# Interface changes in a minibinder for a peptidase A2 domain-containing protein

The target was a peptidase A2 domain-containing protein from the Microgenomates group.

Target sequence: MIYQYLDLQGNADTKFATYPLIPTLLLYKHQLIKTPIRGLIDSGAQRSYCHMVIGEYLRINFKKKKPVISTAANGTKFKGFLETINLLVSGRKIETPLIFSSQMNPIFPLVLGQEGFFSHFKICFNKSKDEFTVE

Starting minibinder: RLERLLRKVDRVMARPEVSNYRRTSTIRGGVLDLTLTFDVAGHRYNVIAVIEESWPEQEFDEFPYHLAVVIRDA

The predicted pose of the binder on its target:
Amino acid sequence: MIYQYLDLQGNADTKFATYPLIPTLLLYKHQLIKTPIRGLIDSGAQRSYCHMVIGEYLRINFKKKKPVISTAANGTKFKGFLETINLLVSGRKIETPLIFSSQMNPIFPLVLGQEGFFSHFKICFNKSKDEFTVE
Amino acid sequence: RLERLLRKVDRVMARPEVSNYRRTSTIRGGVLDLTLTFDVAGHRYNVIAVIEESWPEQEFDEFPYHLAVVIRDA
């Protein structure tokens, strides 16, 4: 599928900075869908991340989970909780392990990285046309 | 535009695999607040969505399509 880069308001063809944002639906267990978030497609992220507030909407019980530590490229340590979500994206349902963290930048509450996203698709970025493809 | 989206959602939910479909929707200022529930293959699904009229057409069209994927793969 072909997507346009979007600004933070979801507009294409804008004077503001644009990002490779893809619309997703999150499904946790078969009985609950909490919706929808534009995910930032980030080839520089080894893992996929989600803001913890979204996990609360999905009714994930973080109190019964052990935290994990993830290290960003700049050496900053992220504390989070690992949970596998079914991600509805680009016409497919994929299993995506997400690290849920309150330390996420609220501007990008879903970051789609190498594991759990890039491993399912062929992704081509064409910033010169402000477009990307997910196949 | 938002009303067309709701008709597409209702059409997807009319599929024979779906039972107990209920929808609550409010459109205000170009924003659709949508809550829906439905049963497929013995499981109850709950969807809460906020959809804006300003969304690109492809994002707008993908929402009902992804609901159809949930029903197909249930």
């Amino acid at each position: 599928m072909i997507y346009q880069y979007l600004d933070l308001q979801g507009n294409a063809d804008t004077k503001f900075a644009t990002y490779p944002l893809i619309p997703t639906l999150l499904l946790y267990k078969h009985q609950l869908i909490k919706t929808p978030i534009r995910g930032l497609i980030d080839s520089g992220a080894q893992r996929s991340y989600c803001h913890m507030v979204i996990g609360e909407y999905l009714r994930i019980n973080f109190k019964k989970k052990k935290p994990v530590i993830s290290t960003a490229a700049n050496g900053t340590k992220f504390k989070g909780f690992l949970e596998t979500i079914n991600l509805l994206v680009s016409g497919r349902k994929i299993e995506t392990p997400l690290i849920f963290s309150s330390q996420m930048n609220p501007i990008f509450p879903l970051v789609l990285g190498q594991e759990g996203f890039f491993s399912h698709f062929k992704i081509c970025f064409n910033k010169s046309k402000d477009e990307f493809t997910v196949e | 535009r938002l009303e067309r989206l709701l008709r597409k959602v209702d059409r997807v939910m009319a599929r024979p695999e779906v039972s107990n479909y209920r929808r609550t929707s409010t459109i205000r200022g170009g924003v659709l607040d949508l809550t829906l529930t439905f049963d497929v293959a013995g499981h109850r699904y709950n969807v809460i969505a906020v959809i804006e009229e300003s969304w690109p057409e492809q994002e707008f069209d993908e929402f009902p399509y992804h609901l159809a994927v949930v029903i197909r793969d249930a």

All structures and binding effects described here were predicted by computation, not measured.

## 1. H43F and V47Q

With H43F and V47Q, computed binding went down sharply. In the starting design, His43 and Val47, both on the binder's third strand, rested against target His30 and Ile33, respectively. The mutant could not be placed reliably on the target. Removing a polar ring or putting an amide beside a hydrophobic residue might each have been responsible.

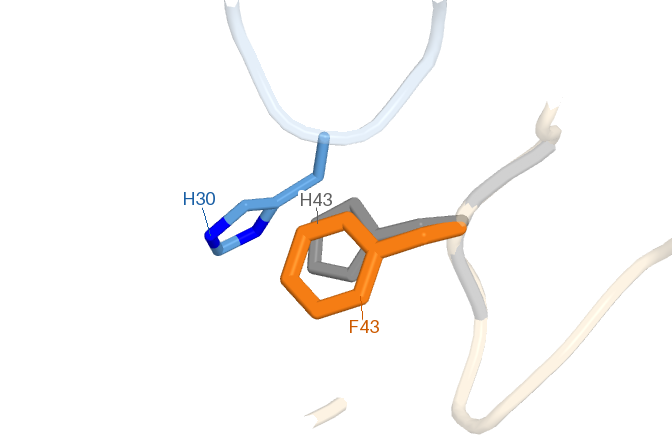
H43F near target His30, overlaid on the earlier design's pose, with the old side chain gray, the new one orange and target residues blue. Only one of the repeated predictions is pictured each time, with dashes for its possible hydrogen bonds; some don't hold up in repeat predictions, and the text doesn't count them.

## 2. N46F and F63L

The calculation disfavored N46F with F63L. Binder Asn46 had formed a backbone hydrogen bond with target Ile33, while Phe63, on the binder's second helix, lay against target Leu25. No dependable binding mode emerged. Added bulk on the strand or a smaller hydrophobic surface on the helix could have contributed.

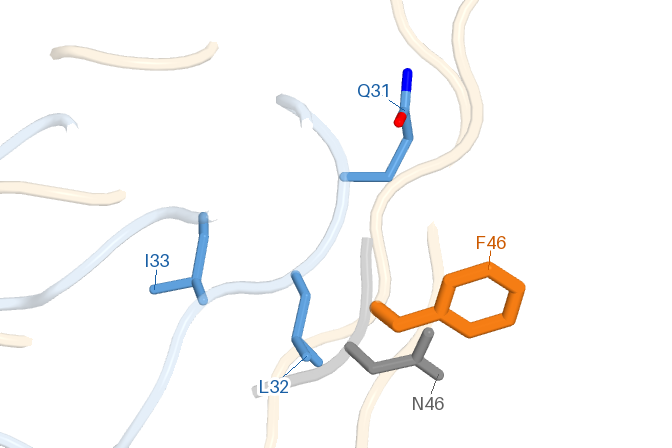
N46F with target Gln31, Leu32 and Ile33.

## 3. P56N

P56N was predicted to stabilize the complex. In a binder loop, Pro56 had touched target Leu6, whereas Asn56 hydrogen-bonded to the backbone of target Gly10. Unlike proline, asparagine can donate hydrogen bonds and allows a wider range of backbone shapes, which may have suited this target loop. The change was carried forward.

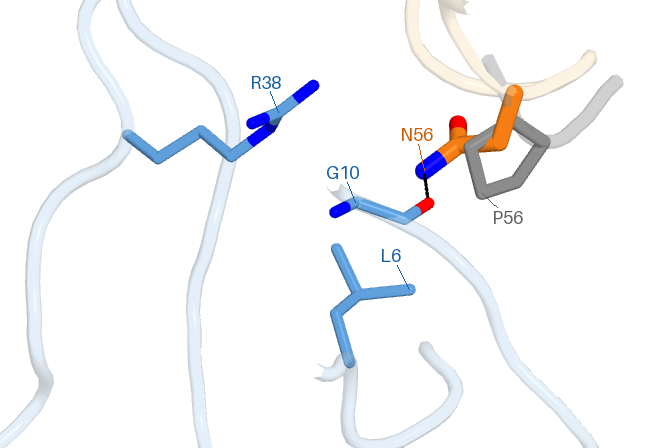
P56N with target Leu6, Gly10 and Arg38.

## 4. N46G and V47W

N46G with V47W was strongly disfavored by the calculation. In the best design so far, binder Asn46 paired with the backbone of target Leu32, and Val47 had no consistent partner. The mutant's position was uncertain. Glycine tends to loosen strands and tryptophan needs much more room than valine, so either could have disturbed the pairing.

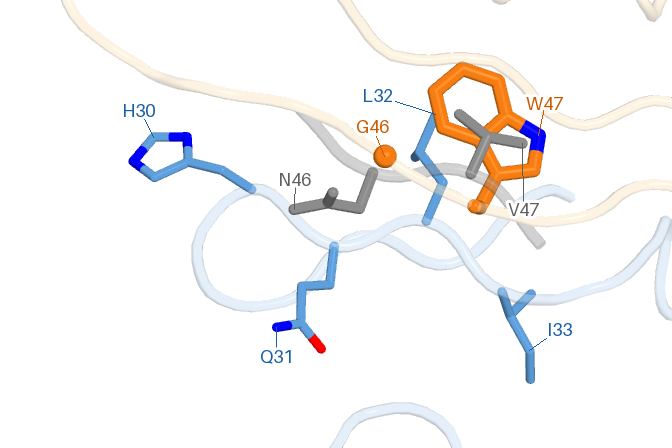
N46G and V47W with target His30, Gln31, Leu32 and Ile33.

## 5. V70L

Computed binding went up with V70L. Both the old and new side chains, near the end of the binder's second helix, contacted target Leu88. Leucine reaches farther and suits helices better than valine, so it may have improved the hydrophobic fit or steadied the helix. Leu70 was retained alongside Asn56.

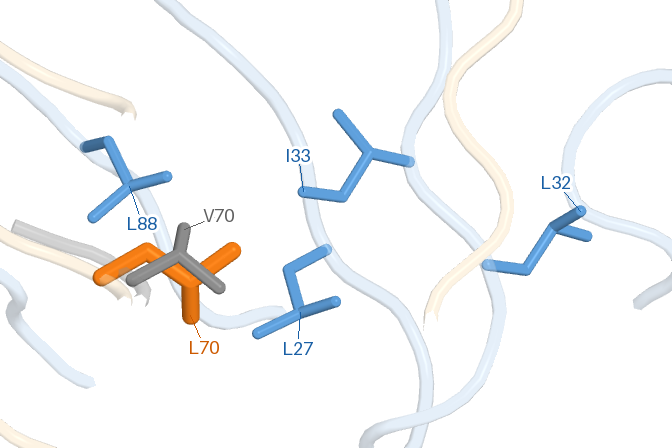
V70L with target Leu27, Leu32, Ile33 and Leu88.

## 6. V69A

V69A was predicted to destabilize the complex substantially. Like the valine it replaced on the helix, Ala69 touched target Gly91 and Arg92. However, binder His66 lost its hydrogen bond to the Gly91 backbone, and binder Arg72 gained one. The smaller side chain may have let the helix settle differently against this target turn.

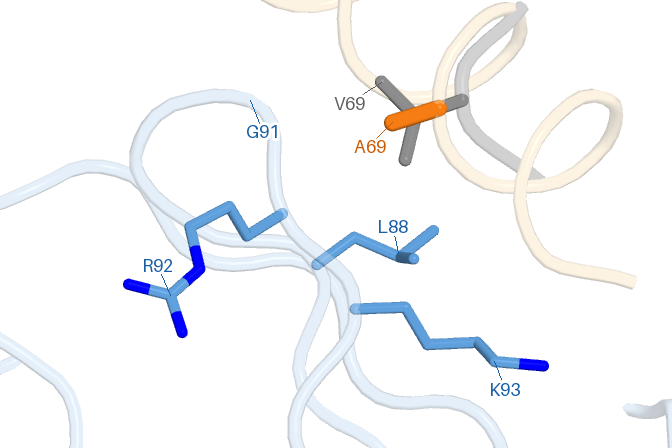
V69A with target Leu88, Gly91, Arg92 and Lys93.

## 7. Q58M

Q58M lowered computed binding. Early in the binder's second helix, Gln58 had leaned on target Tyr3 and hydrogen-bonded to the backbone of target Ile2. Methionine kept the Tyr3 contact but lost the bond. Since the two side chains are similar in length, the missing amide was the likely cause.

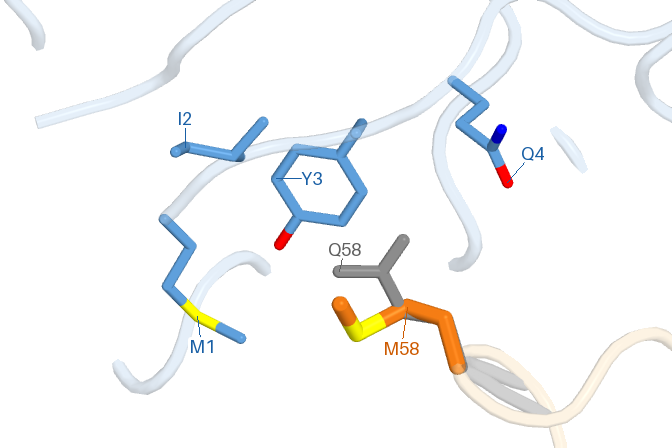
Q58M with target Met1, Ile2, Tyr3 and Gln4.

## 8. H66G

The calculation heavily disfavored H66G. From the middle of the binder's second helix, His66 had nestled against target Leu25, Leu88 and Val89 and hydrogen-bonded to the backbone of target Ser90 and Gly91. The mutant had no well-defined placement. Glycine probably left this site empty and may also have weakened the helix.

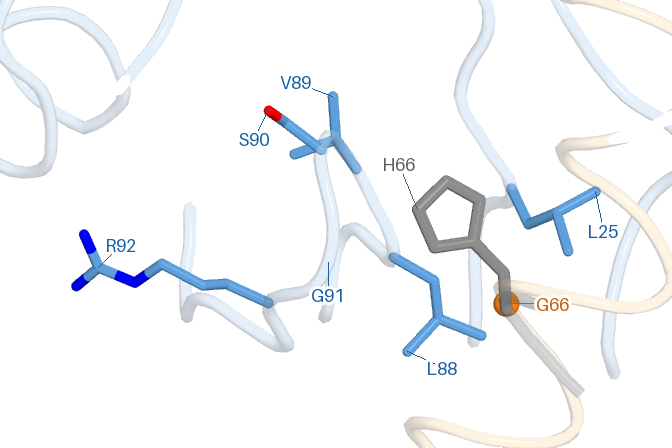
H66G with target Leu25, Leu88, Val89, Ser90, Gly91 and Arg92.

## 9. E62Q and H66N

Together, E62Q and H66N raised computed binding. On the helix, Gln62 preserved the packing and hydrogen bond with target Tyr3, while trading contact with target Met1 for Pro23. Asn66 kept histidine's hydrophobic neighbors and its bond to target Gly91, but not the bond to Ser90.

On the binder strand, Asn46 gained a hydrogen bond to target Gln31, and Ile48 gained backbone pairing with target Leu32 and contact with Ile33. The neutral amides may have seated the helix in a way that improved strand pairing, although neither was tested alone. Both were carried forward.

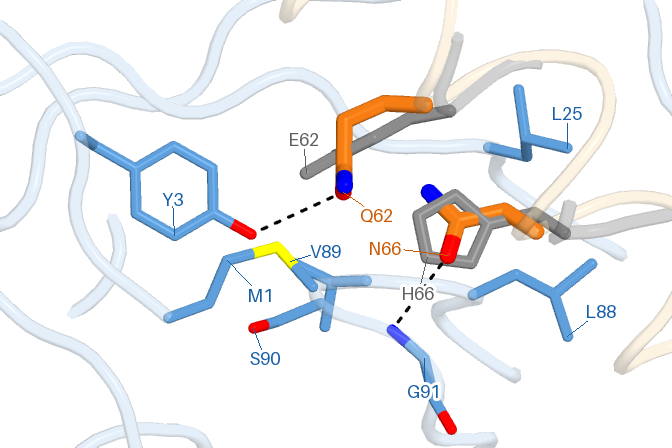
H66N and E62Q with target Met1, Tyr3, Leu25, Leu88, Val89, Ser90 and Gly91.

## 10. E59D and N66F

Computed binding fell steeply with E59D and N66F. On the helix, the shorter Asp59 preserved the salt bridge to target Arg38. Phe66 still touched target Leu25 and Leu88 and reached Pro23 and Thr24, but lost Val89 and the hydrogen bond to Gly91. Binder Asn46 also lost its bonds to target His30, Gln31 and Leu32, suggesting that the disturbance spread to the strand.

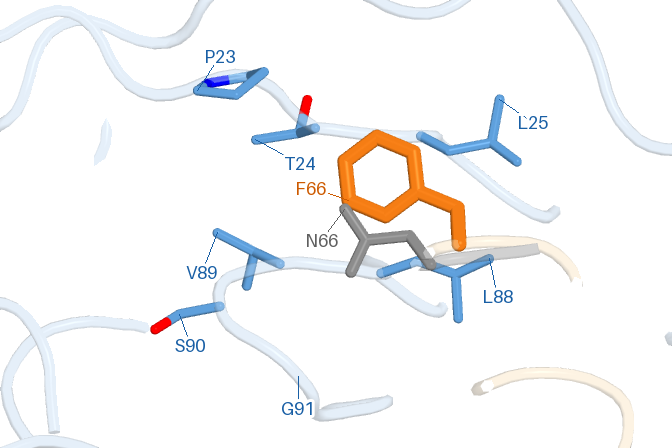
N66F with target Pro23, Thr24, Leu25, Leu88, Val89, Ser90 and Gly91.

## 11. N66F

N66F alone was predicted to destabilize the complex greatly. Asn66 had combined hydrophobic contacts with a bond to the target Gly91 backbone, and its replacement left no trustworthy binding mode. Phenylalanine is bulky and cannot supply that bond. This change could therefore have accounted for the preceding result, leaving the effect of E59D unresolved.

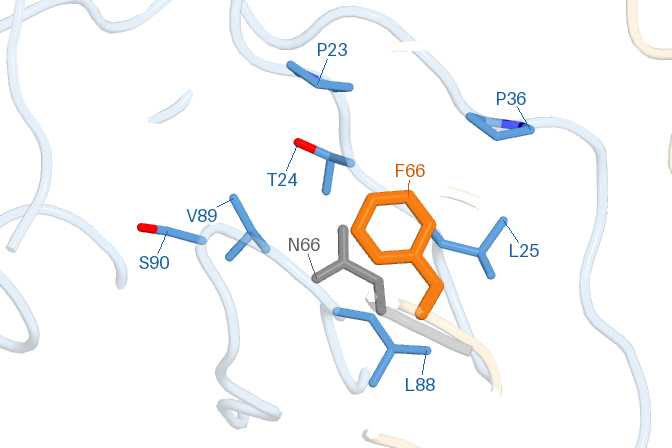
N66F with target Pro23, Thr24, Leu25, Pro36, Leu88, Val89 and Ser90.

## 12. A49R

A49R was strongly disfavored by the calculation. Binder Ala49 had sat against target Thr35 along the paired strands, and the mutant could not be positioned with certainty. A long, charged side chain was probably hard to accommodate where a methyl group had fitted.

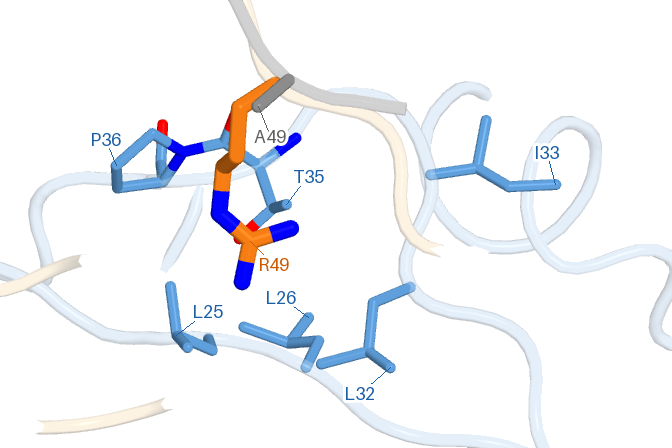
A49R, overlaid on the earlier design's pose, with target Leu25, Leu26, Leu32, Ile33, Thr35 and Pro36.

## 13. V69Y

With V69Y, computed binding dropped markedly. Tyr69 kept the helix's contacts with target Gly91 and Arg92 and extended to Lys93, which also formed a new salt bridge with binder Asp73. These added contacts did not explain the decline. Taken with V69A, the result suggested that valine's intermediate size suited the site.

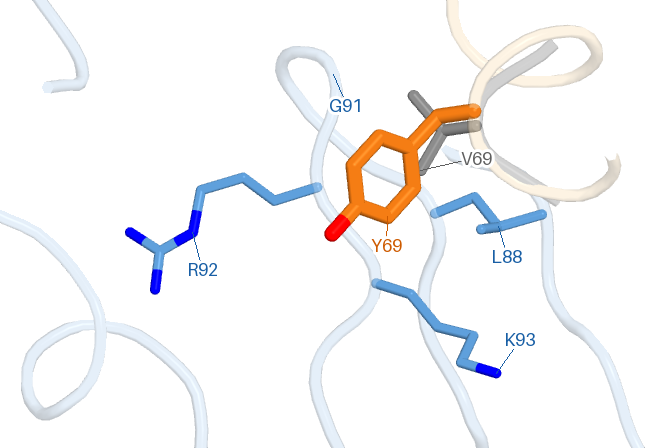
V69Y with target Leu88, Gly91, Arg92 and Lys93.

## 14. Y65H and N66D

Y65H with N66D was predicted to be highly destabilizing to the complex. Binder Tyr65 had covered target Met1 and Gly91, whereas histidine only grazed Gly91. Asp66 stayed against target Leu25 and Leu88 but lost Val89 and the Gly91 hydrogen bond. On the strand, Asn46 lost its bond to target Gln31, and Ile48 its links to target Leu32 and Ile33. Either the smaller ring or the new charge could have unsettled the interface.

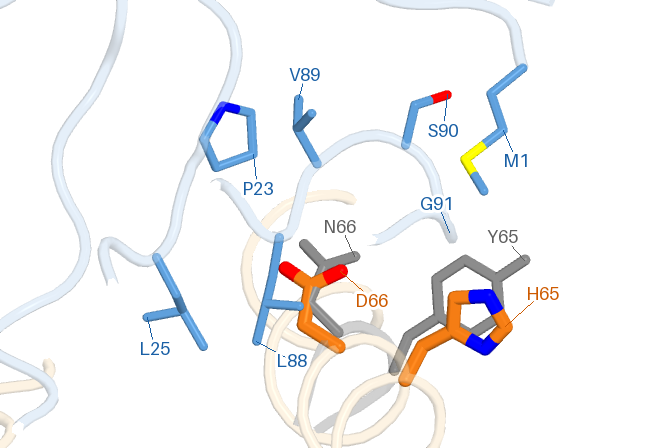
N66D and Y65H with target Met1, Pro23, Leu25, Leu88, Val89, Ser90 and Gly91.

## 15. I48Y

The calculation disfavored I48Y by a wide margin. Tyr48 preserved the strand's backbone bonds to target Leu32, Lys34 and Thr35 and its contact with Ile33. Nearby, however, binder Asn46 lost its bond to target Gln31, and binder Ala49 no longer touched target Thr35. The larger ring may have shifted the strand enough to loosen its neighbors.

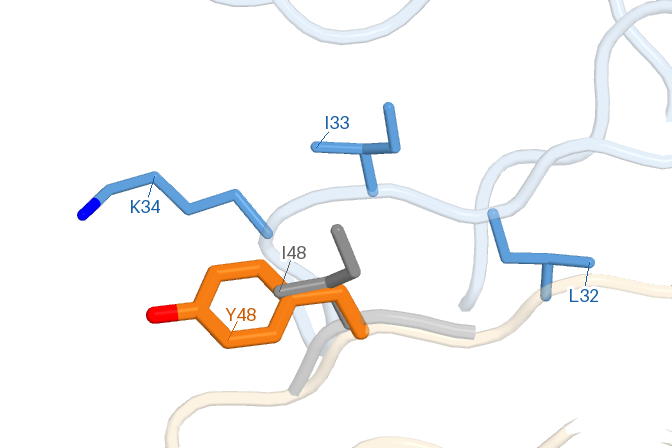
I48Y with target Leu32, Ile33 and Lys34.

## 16. E59A

E59A caused a large fall in computed binding. It removed the carboxylate through which the binder helix formed a salt bridge with target Arg38, and no reliable arrangement of the complex remained. That charge pair probably helped anchor the helix.

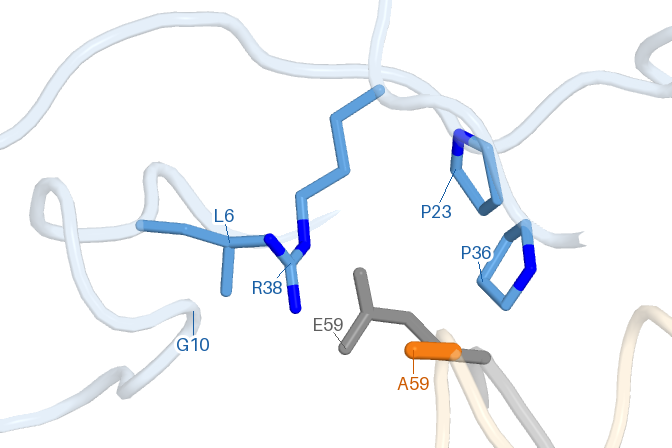
E59A with target Leu6, Gly10, Pro23, Pro36 and Arg38.

## 17. N66D

On its own, N66D was predicted to destabilize the complex severely. Asp66 again touched target Leu25 and Leu88 but lost Val89 and the Gly91 bond. On the strand, binder Ile48 lost contact with target Ile33, and binder Ala49 and Val50 lost their links to target Thr35. Aspartate resembles asparagine in shape, but its side chain cannot donate a hydrogen bond and likely placed a charge in hydrophobic surroundings. Y65H was thus not needed to explain the decline in mutant 14.

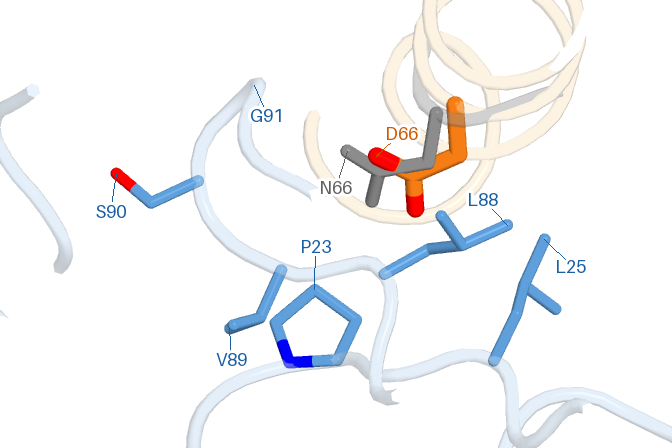
N66D with target Pro23, Leu25, Leu88, Val89, Ser90 and Gly91.

## Resulting design

The best design overall was mutant 9, which carried P56N, E62Q, H66N and V70L. Its computed binding was far above that of the starting design, and its interface was predicted with confidence, although the bond between binder Asn56 and target Gly10 was no longer among its contacts.

Final sequence: RLERLLRKVDRVMARPEVSNYRRTSTIRGGVLDLTLTFDVAGHRYNVIAVIEESWNEQEFDQFPYNLAVLIRDA

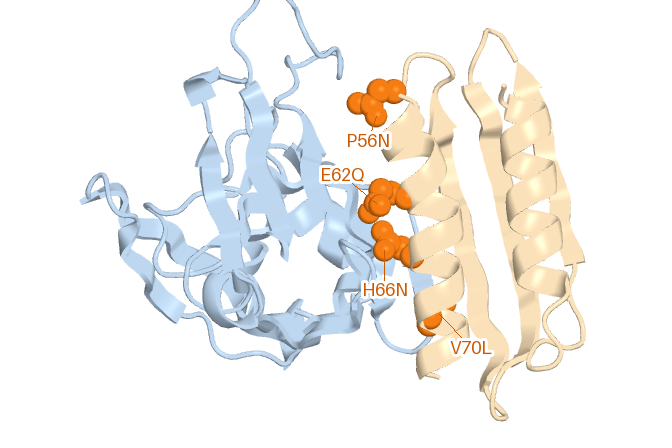
The final complex, with the target pale blue, the binder pale orange and the side chains that differ from the start shown as orange spheres.

## What the predictions favored

The predictions favored a binder strand paired with target His30 through Thr35, using the backbone of binder Asn46, Ile48 and Val50. Compact side chains suited this strand, with isoleucine preferred to tyrosine at 48 and alanine to arginine at 49. Changes at binder positions 43, 46 and 47 were disfavored, but were tested only in pairs. In the binder loop, asparagine was preferred to proline at 56.

Along the binder helix, the calculation favored an amide at 58 for the target Ile2 backbone and an acid at 59 for target Arg38. Binder Phe63 and Leu70 supplied hydrophobic contact with target Leu25 and Leu88, respectively, and valine at 69 fared much better than alanine or tyrosine. Position 66 appeared to need an uncharged hydrogen-bond donor able to fit among target Leu25, Leu88 and Val89 while reaching the Gly91 backbone. Histidine served, and asparagine together with Gln62 was favored over it. The predictions argued against glycine, phenylalanine or aspartate at 66, and against removing the polar anchors at 58 and 59.